# A minibinder against a bacterial DUF4920 domain-containing protein

The target was a bacterial DUF4920 domain-containing protein.

Target sequence: MIKQILSLLILVSVTSFAQTEKLGKEITLSERTKISEITSNPEEFLGKTVLVEGEVLEVCPAAGCWMELKSDDGVGKIKIKVRDGDIVFPMAAKGKKAVVEGTVYKIELTKEEAIEYYKHLAEESGKDFDPSTVTGPVTIYQIKGLGAEIN

Starting binder sequence: QKLSEEEFYEVMKRLKRLVKLLEREGELPEEDLREMHELMRKFLRQFGKDPEKFDFYNPEEFERMIRFMMKYMELFF

Predicted structure:
């Protein structure tokens, strides 16, 4: 009497299909730059094309024309702005990880412009704003997004 | 009364188009200039400013406002 029951347990591997949304131009850079490196020394990156990644904190609700990425330092952030019609960031990107290739640029505000800008932001969030906290011109650094992958 | 974000986006989009036309041509047809001033009044109200205190025919005030509107668009739109 032959007694060998080989129970072949076929392990069915469930492959999870990750959905990556690709937007804009194909990403060409392979090396990542930390957002904290940019925010710490932004003038060094001015005009350079970088590849950044972070959690999407917010997306432009009006037209999807910008999103904010959380810095690797856990406290900072940087805005990814796109030209009208080049990319539309979906609202569903919020909370997901994004990888973005783009060019660092600046917006220089005079003291008076910065006061109006921060006053407007405070009003939109229902917060008080003290104009005396603005002591001079303010420079804001952003990334002009060329291509993005949202996971 | 303040506009919704979507309404304000449409105001800024139209303003941007008119500003680009003005920069390219050096002038606007009277109808387009009236529309630009109307949209600039909406922008001023959105920032809690009284449009009646703004002189749209003062070249320095006008240029200063255009510059700020374009910077604001770049920051948010």
């Amino acid at each position: 009497m032959i007694k060998q029951i080989l129970s072949l347990l076929i392990l069915v591997s469930v492959t999870s299909f990750a959905q990556t949304e690709k937007l804009g131009k194909e990403i060409t850079l392979s090396e990542r730059t930390k957002i904290s490196e940019i925010t710490s020394n932004p003038e060094e990156f001015l005009g350079k094309t970088v590849l950044v990644e972070g959690e999407v904190l917010e997306v432009c609700p009006a037209a999807g024309c910008w999103m904010e990425l959380k810095s690797d330092d856990g406290v900072g952030k940087i805005k990814i702005k796109v030209r009208d019609g080049d990319i539309v960031f979906p609202m569903a990107a919020k909370g997901k990880k994004a990888v973005v290739e783009g060019t660092v640029y600046k917006i220089e505000l005079t003291k008076e412009e910065a006061i109006e800008y921060y006053k407007h932001l405070a009003e939109e969030s229902g917060k008080d704003f003290d104009p005396s906290t603005v002591t001079g011109p303010v420079t804001i650094y952003q990334i002009k997004g060329l291509g993005a992958e949202i996971n | 009364q303040k506009l919704s974000e979507e309404e304000f986006y449409e105001v800024m989009k139209r303003l941007k188009r008119l500003v680009k036309l003005l920069e390219r041509e050096g002038e606007l047809p009277e109808e387009d200039l009236r529309e630009m001033h109307e949209l600039m009044r909406k922008f001023l109200r959105q920032f809690g400013k009284d449009p009646e205190k703004f002189d749209f025919y003062n070249p320095e005030e006008f240029e200063r406002m255009i510059r700020f509107m374009m910077k604001y668009m770049e920051l948010f739109f």

Every structure and binding outcome here was predicted by computer, and none was measured in an experiment.

## Binder helices 3 and 1

We began in the binder's third helix with E74W, which ranked lower than the starting design. The glutamate had hydrogen-bonded to target Y105, rested against target Y105 and I107, and used its backbone to bond to target Q142. With tryptophan there, the complex could not be placed reliably, so we had no new contacts to read. Perhaps the large ring fitted poorly where a slim polar side chain had been.

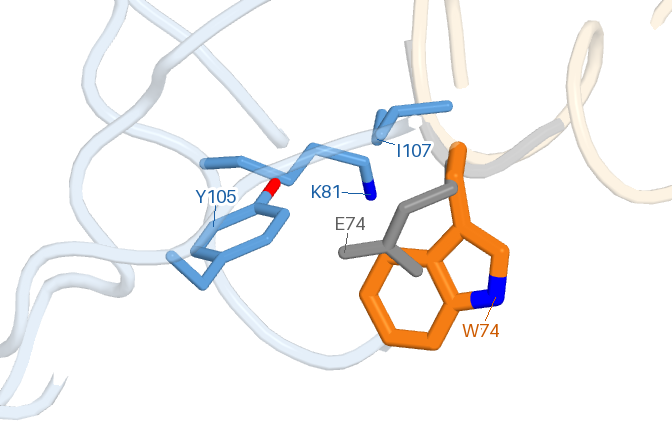
E74W near target K81, Y105 and I107, with the old side chain in gray, the new one in orange and target residues in blue. Throughout, dashed lines are the polar contacts of just the one model drawn; only those that persist from model to model count as bonds in the text.

In the binder's first helix, E5R made predicted binding much stronger. The glutamate had leaned on target P61 while sitting close to target E124, one negative charge beside another. Arginine kept the P61 contact and formed a salt bridge with E124, so the gain plausibly came from turning repulsion into attraction. Nearby, binder F76 shifted from target Y117 toward E124, and binder E74 came against target K81. This mutant became the current lead.

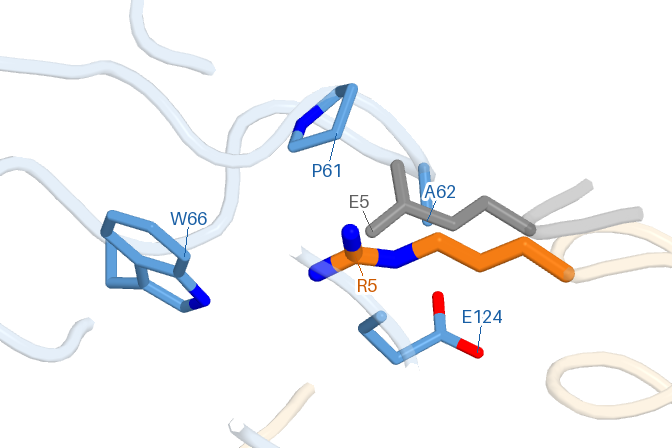
E5R with target P61, A62, W66 and E124.

Back in helix 3, the predicted effect of E74D was negative. Aspartate keeps the charge but is one carbon shorter. It found a salt bridge with target R83, yet gave up the hydrogen bond to target Y105 and the packing against target K81, Y105 and I107. Taken with the tryptophan mutant, this suggested that the site suited glutamate's particular reach and shape.

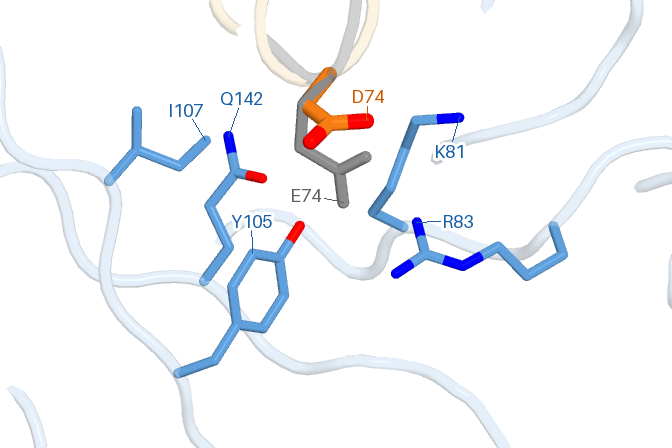
E74D with target K81, R83, Y105, I107 and Q142.

One residue along, L75K scored far below the current lead. The binder's leucine had nestled among target I107, L109, Y117 and I140, with its backbone hydrogen-bonded to target K79. The lysine mutant yielded no trustworthy binding arrangement. A likely reason was the cost of putting a charge among those largely hydrophobic side chains.

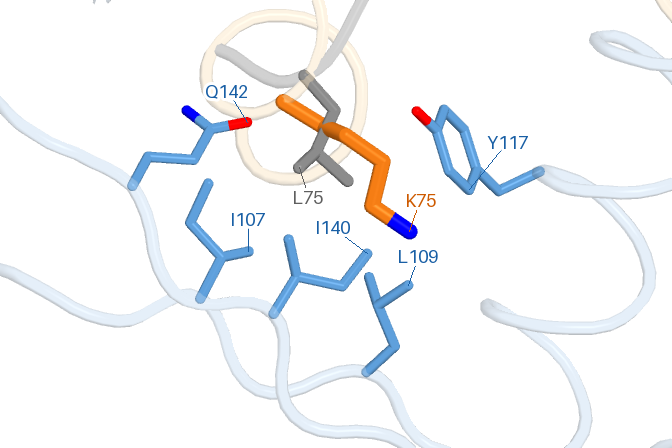
L75K, overlaid on the earlier design's pose, with target I107, L109, Y117, I140 and Q142.

## Facing target E116 and H120

K49G, in the loop after the binder's second helix, was predicted to impair binding severely. The lysine had formed a salt bridge with target E116, whereas glycine held no lasting contact. The changes spread, too: binder K2 lost its salt bridge with target E123, binder F77 left target A62, and binder F76 moved from target E124 back to Y117. Glycine both removes the charge and loosens the backbone, and either might have contributed.

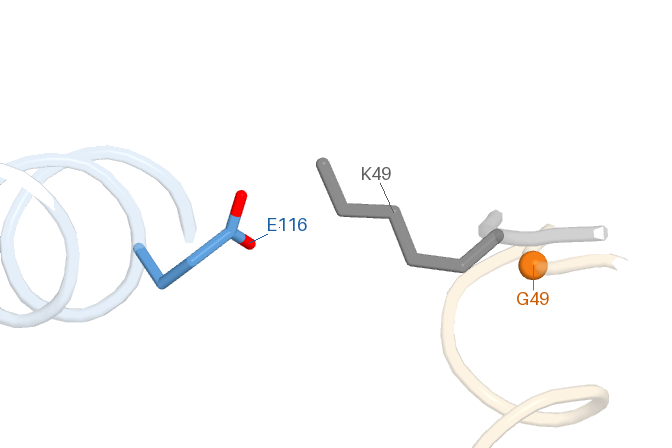
K49G with target E116.

Predicted binding was weaker with F47Y, in binder helix 2. The phenylalanine had lain against target H120, but tyrosine lay against target E116 instead. Binder K49 lost its salt bridge to that same glutamate, and binder K2 lost its bridge to target E123. A new one between binder K16 and target D84 apparently did not make up the difference. The added hydroxyl seemed to have unsettled the local fit.

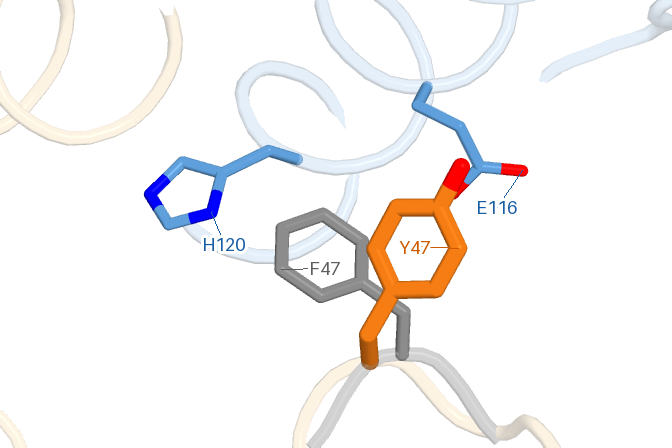
F47Y with target E116 and H120.

The same chemical change in binder helix 1, F8Y, ranked far lower than the current lead. The phenylalanine had only grazed target H120, the tyrosine made no persistent target contact, and the salt bridge from binder K2 to target E123 disappeared. Those small changes hardly explained so large a drop. The hydroxyl may have disturbed the binder's own packing, but that remained a guess.

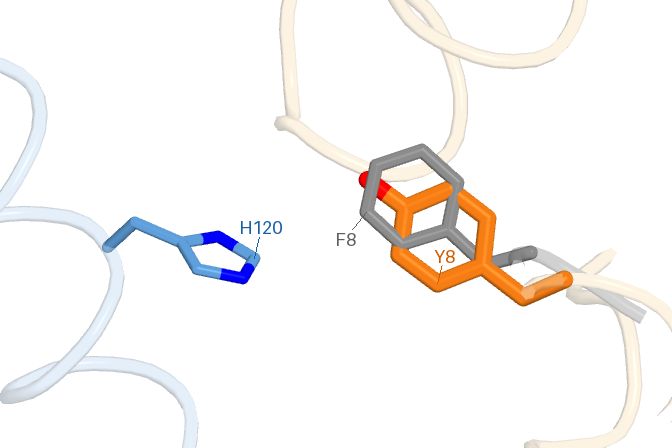
F8Y with target H120.

## The binder's C-terminal tip

At the end of helix 3, F76N left predicted binding essentially unchanged. The phenylalanine had packed against target H120, L121 and E124. Asparagine gave all that up and kept only the backbone hydrogen bond to target W66. Elsewhere, binder F77 left target A62, while binder K16 paired with target D84 and approached the like charge of target K81. The large hydrophobic ring appeared dispensable, and the current lead kept its phenylalanine.

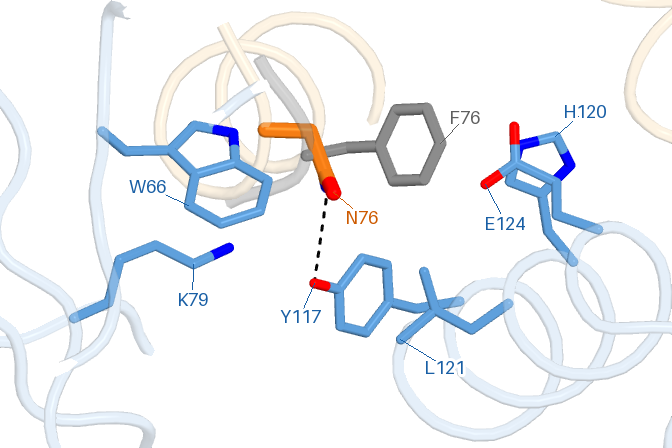
F76N with target W66, K79, Y117, H120, L121 and E124.

At the same position, F76H was predicted to improve binding. Histidine also shed the phenylalanine's packing and retained the backbone bond to target W66, but it added a hydrogen bond to target E124. Since asparagine had made no such bond and brought no gain, the benefit probably came from a donor able to reach that carboxylate. The current lead now carried both E5R and F76H.

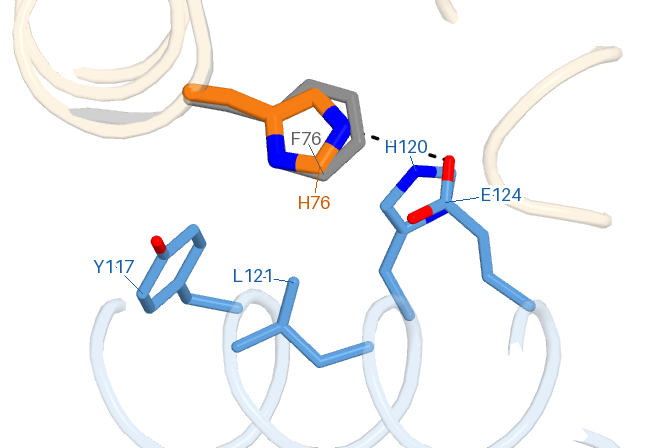
F76H with target Y117, H120, L121 and E124.

F77Q, at the binder's C-terminus, scored below this new lead. The phenylalanine had rested on target A62, with a backbone hydrogen bond to target K81. Glutamine instead lay against target C65 and K81 and hydrogen-bonded to K81 and D84, while binder E74 lost its packing on K81. New polar contacts need not pay off, because polar groups must give up water to make them. Here they seemed a poor trade for the ring on A62.

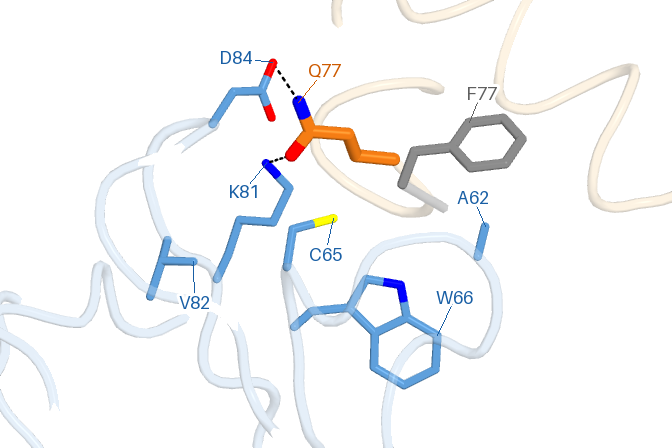
F77Q with target A62, C65, W66, K81, V82 and D84.

## Binder helices 2 and 1

F47Y was tried again, now alongside H76, and its predicted effect was strongly negative. This time the binder's tyrosine stayed on target H120 and even hydrogen-bonded to the backbone of target E116, although binder K2 again parted from target E123. Losing the H120 contact therefore could not explain both tyrosine mutants. The hydroxyl was disfavored in both backgrounds, for reasons the contacts left unclear.

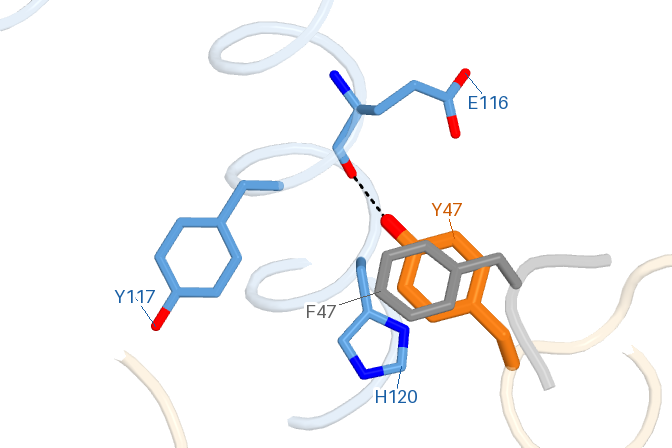
F47Y with target E116, Y117 and H120.

R5E, which restored the original glutamate in binder helix 1, ranked about level with the current lead. By now the arginine only brushed target E124. Glutamate brought back the like-charge pairing, and the links from binder H76 to target E124 and from binder K2 to target E123 both vanished. Why this cost so little was not evident. The arginine's large earlier advantage apparently depended on context, perhaps on having phenylalanine at binder position 76. R5 stayed in the current lead.

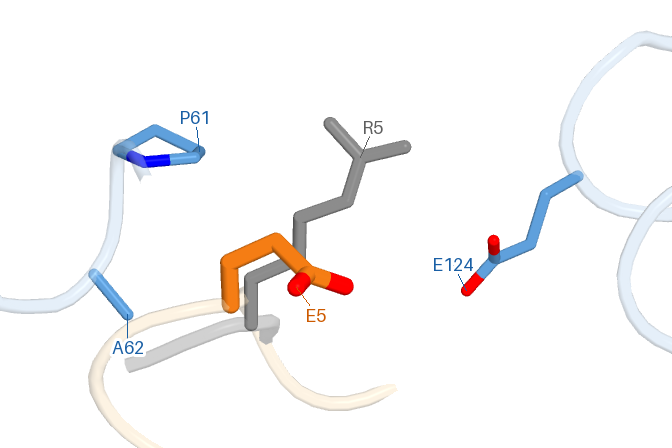
R5E with target P61, A62 and E124.

Further along that helix, Y9F made no appreciable difference to predicted binding. Phenylalanine covered target A62 and A63 just as tyrosine had, and the only other change brought binder K49 near the like charge of target K119. The ring, rather than its hydroxyl, seemed to do the work against these small nonpolar residues. Tyrosine was retained.

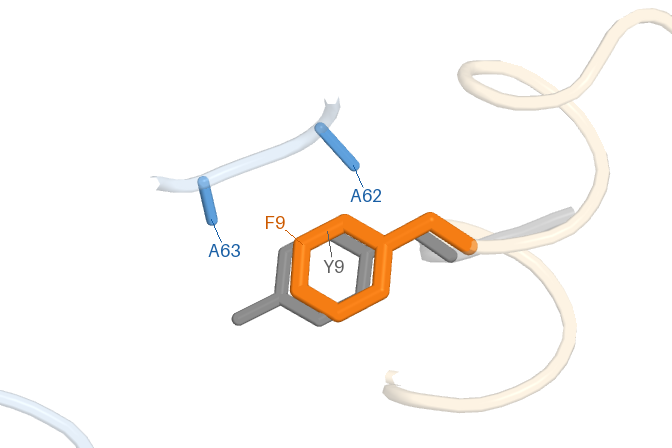
Y9F with target A62 and A63.

## The target's I107–I140 patch and its alanine pair

Returning to binder helix 3, we saw weaker predicted binding with L75R. Arginine kept the backbone bond to target K79 and the packing on target Y117 and I140, and it added a hydrogen bond to target Q142. However, it lost the leucine's contacts with target I107 and L109 and pressed its positive charge close to K79. Binder H76 also let go of target E124. As with lysine, a charged side chain appeared ill suited to this patch.

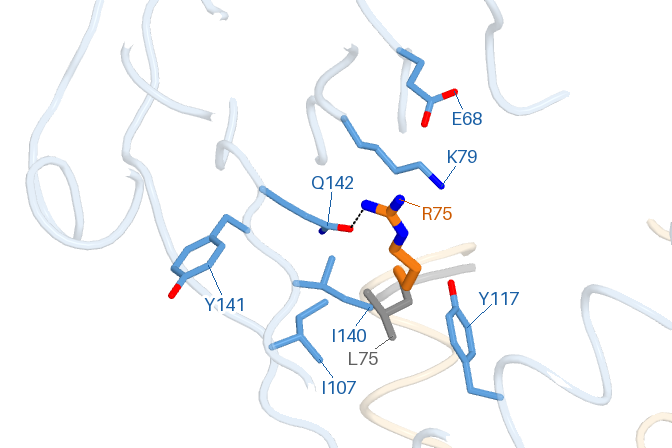
L75R with target E68, K79, I107, Y117, I140, Y141 and Q142.

The binder helix 1 mutant Y9E ranked lower than the current lead. Glutamate still touched target A62 but no longer A63, and alanines offer a charge no side-chain partner. Binder H76 switched its hydrogen bond from target E124 to Y117, and binder E74 came away from target K81. Beside the neutral result for phenylalanine, this pointed to a preference for a broad, uncharged surface at binder position 9.

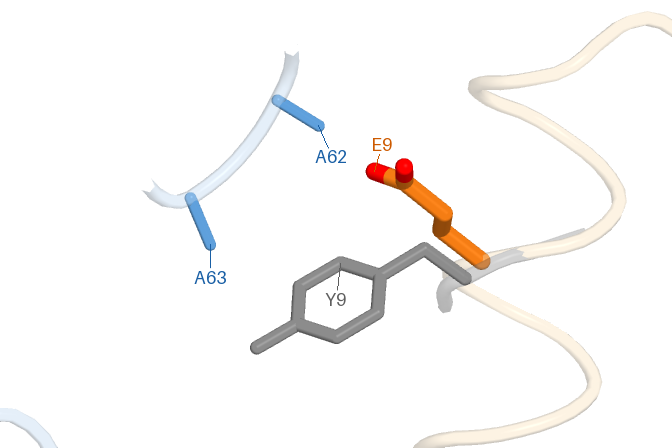
Y9E with target A62 and A63.

L75W, in binder helix 3, was predicted to impair binding. Tryptophan kept the backbone bond to target K79 and the packing on target I107, Y117 and I140, trading target L109 for Y118 and L121. Binder Q46, F47 and F68 gained contacts along the target's helix, while binder H76 lost its bond to target E124. The bulkier ring probably forced the interface to resettle. Hydrophobic character alone did not seem enough, and leucine's size appeared to matter as well.

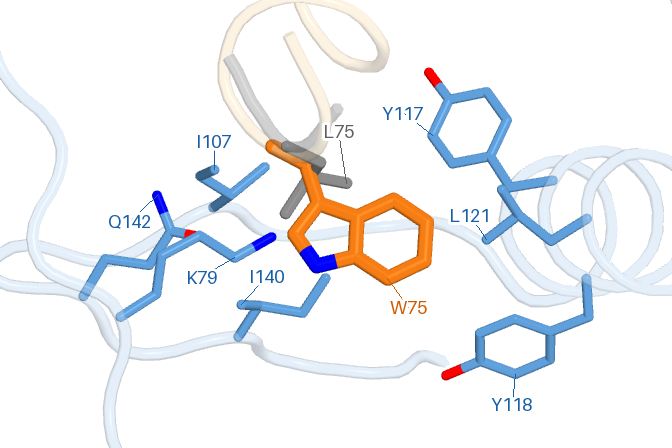
L75W with target K79, I107, Y117, Y118, L121, I140 and Q142.

## Around target E113 and E116

With F68K, earlier in binder helix 3, predicted binding was far weaker. The phenylalanine had spread across target E113, E116 and Y117. A lysine might look like a natural partner for those glutamates, but the mutant produced no dependable model of the complex. Glutamate also has a nonpolar stretch of carbons, and a flat ring lying over these and Y117 may have been worth more than an opposite charge.

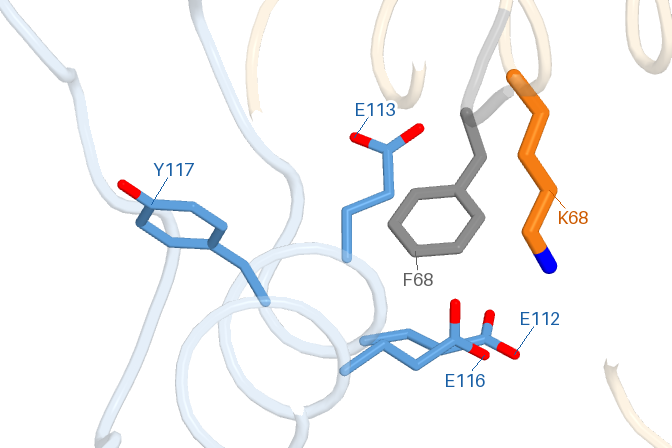
F68K with target E112, E113, E116 and Y117.

F68H also scored far below the current lead. The binder's histidine stayed against target E113 and hydrogen-bonded to target E116, but no longer reached target Y117. Its neighbors suffered too: binder F47 left target H120, binder Y72 left target Y117, and binder H76 exchanged its bond to target E124 for packing on Y117 and H120. Both substitutions at position 68 suggested that phenylalanine supported a cluster of aromatic contacts that a more polar residue could not maintain.

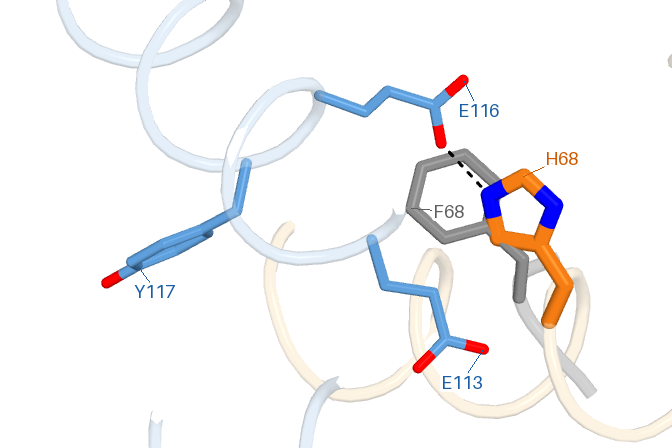
F68H with target E113, E116 and Y117.

In the loop after binder helix 2, the predicted effect of K49L was negative. Leucine made only glancing contact with target E116, where lysine had formed a salt bridge. Both uncharged replacements had thus fared worse, which supported a role for the charge. Glycine's larger penalty might have reflected the further loss of side-chain bulk or backbone restraint.

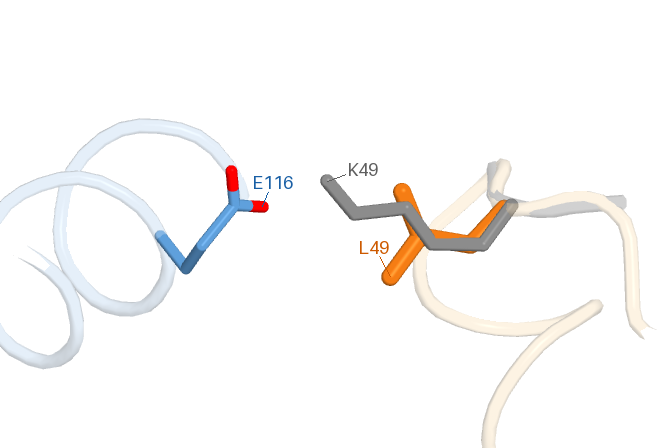
K49L with target E116.

## What the predictions favored at this interface

The best design overall carried E5R and F76H. It ranked far higher than the starting design, and its interface was modelled with confidence.

Final binder sequence: QKLSREEFYEVMKRLKRLVKLLEREGELPEEDLREMHELMRKFLRQFGKDPEKFDFYNPEEFERMIRFMMKYMELHF

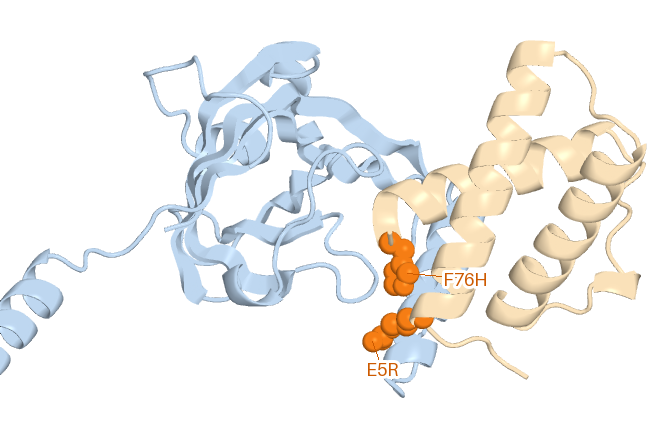
The whole final complex, with the target in pale blue, the binder in pale orange and the side chains that differ from the start as orange spheres.

The predictions favored an interface built around binder helix 3, with leucine at 75 against target I107, L109, Y117 and I140, and phenylalanine at 68 across target E113, E116 and Y117. Binder K71 bridged to target E113 and binder Y72 engaged target Y117 and H120, though neither was varied. The backbone of binder residues 75, 76 and 77 hydrogen-bonded to target K79, W66 and K81, respectively.

Around that core, they favored glutamate at binder position 74 for target Y105, lysine at 49 for target E116, and histidine at 76 for target E124. Arginine at binder position 5 helped greatly before H76 arrived, but mattered little afterward. The target's A62 and A63 suited tyrosine or phenylalanine at binder position 9, and A62 also suited phenylalanine at 77.

They disfavored positive charge or extra bulk at binder position 75, polar replacements at 68 and 77, a shorter or bulkier residue at 74, an acid at 9, an uncharged residue at 49, and a hydroxyl added to F8 or F47. Across these mutants, a new hydrogen bond or salt bridge seldom improved predicted binding when it came at the expense of well-fitted packing.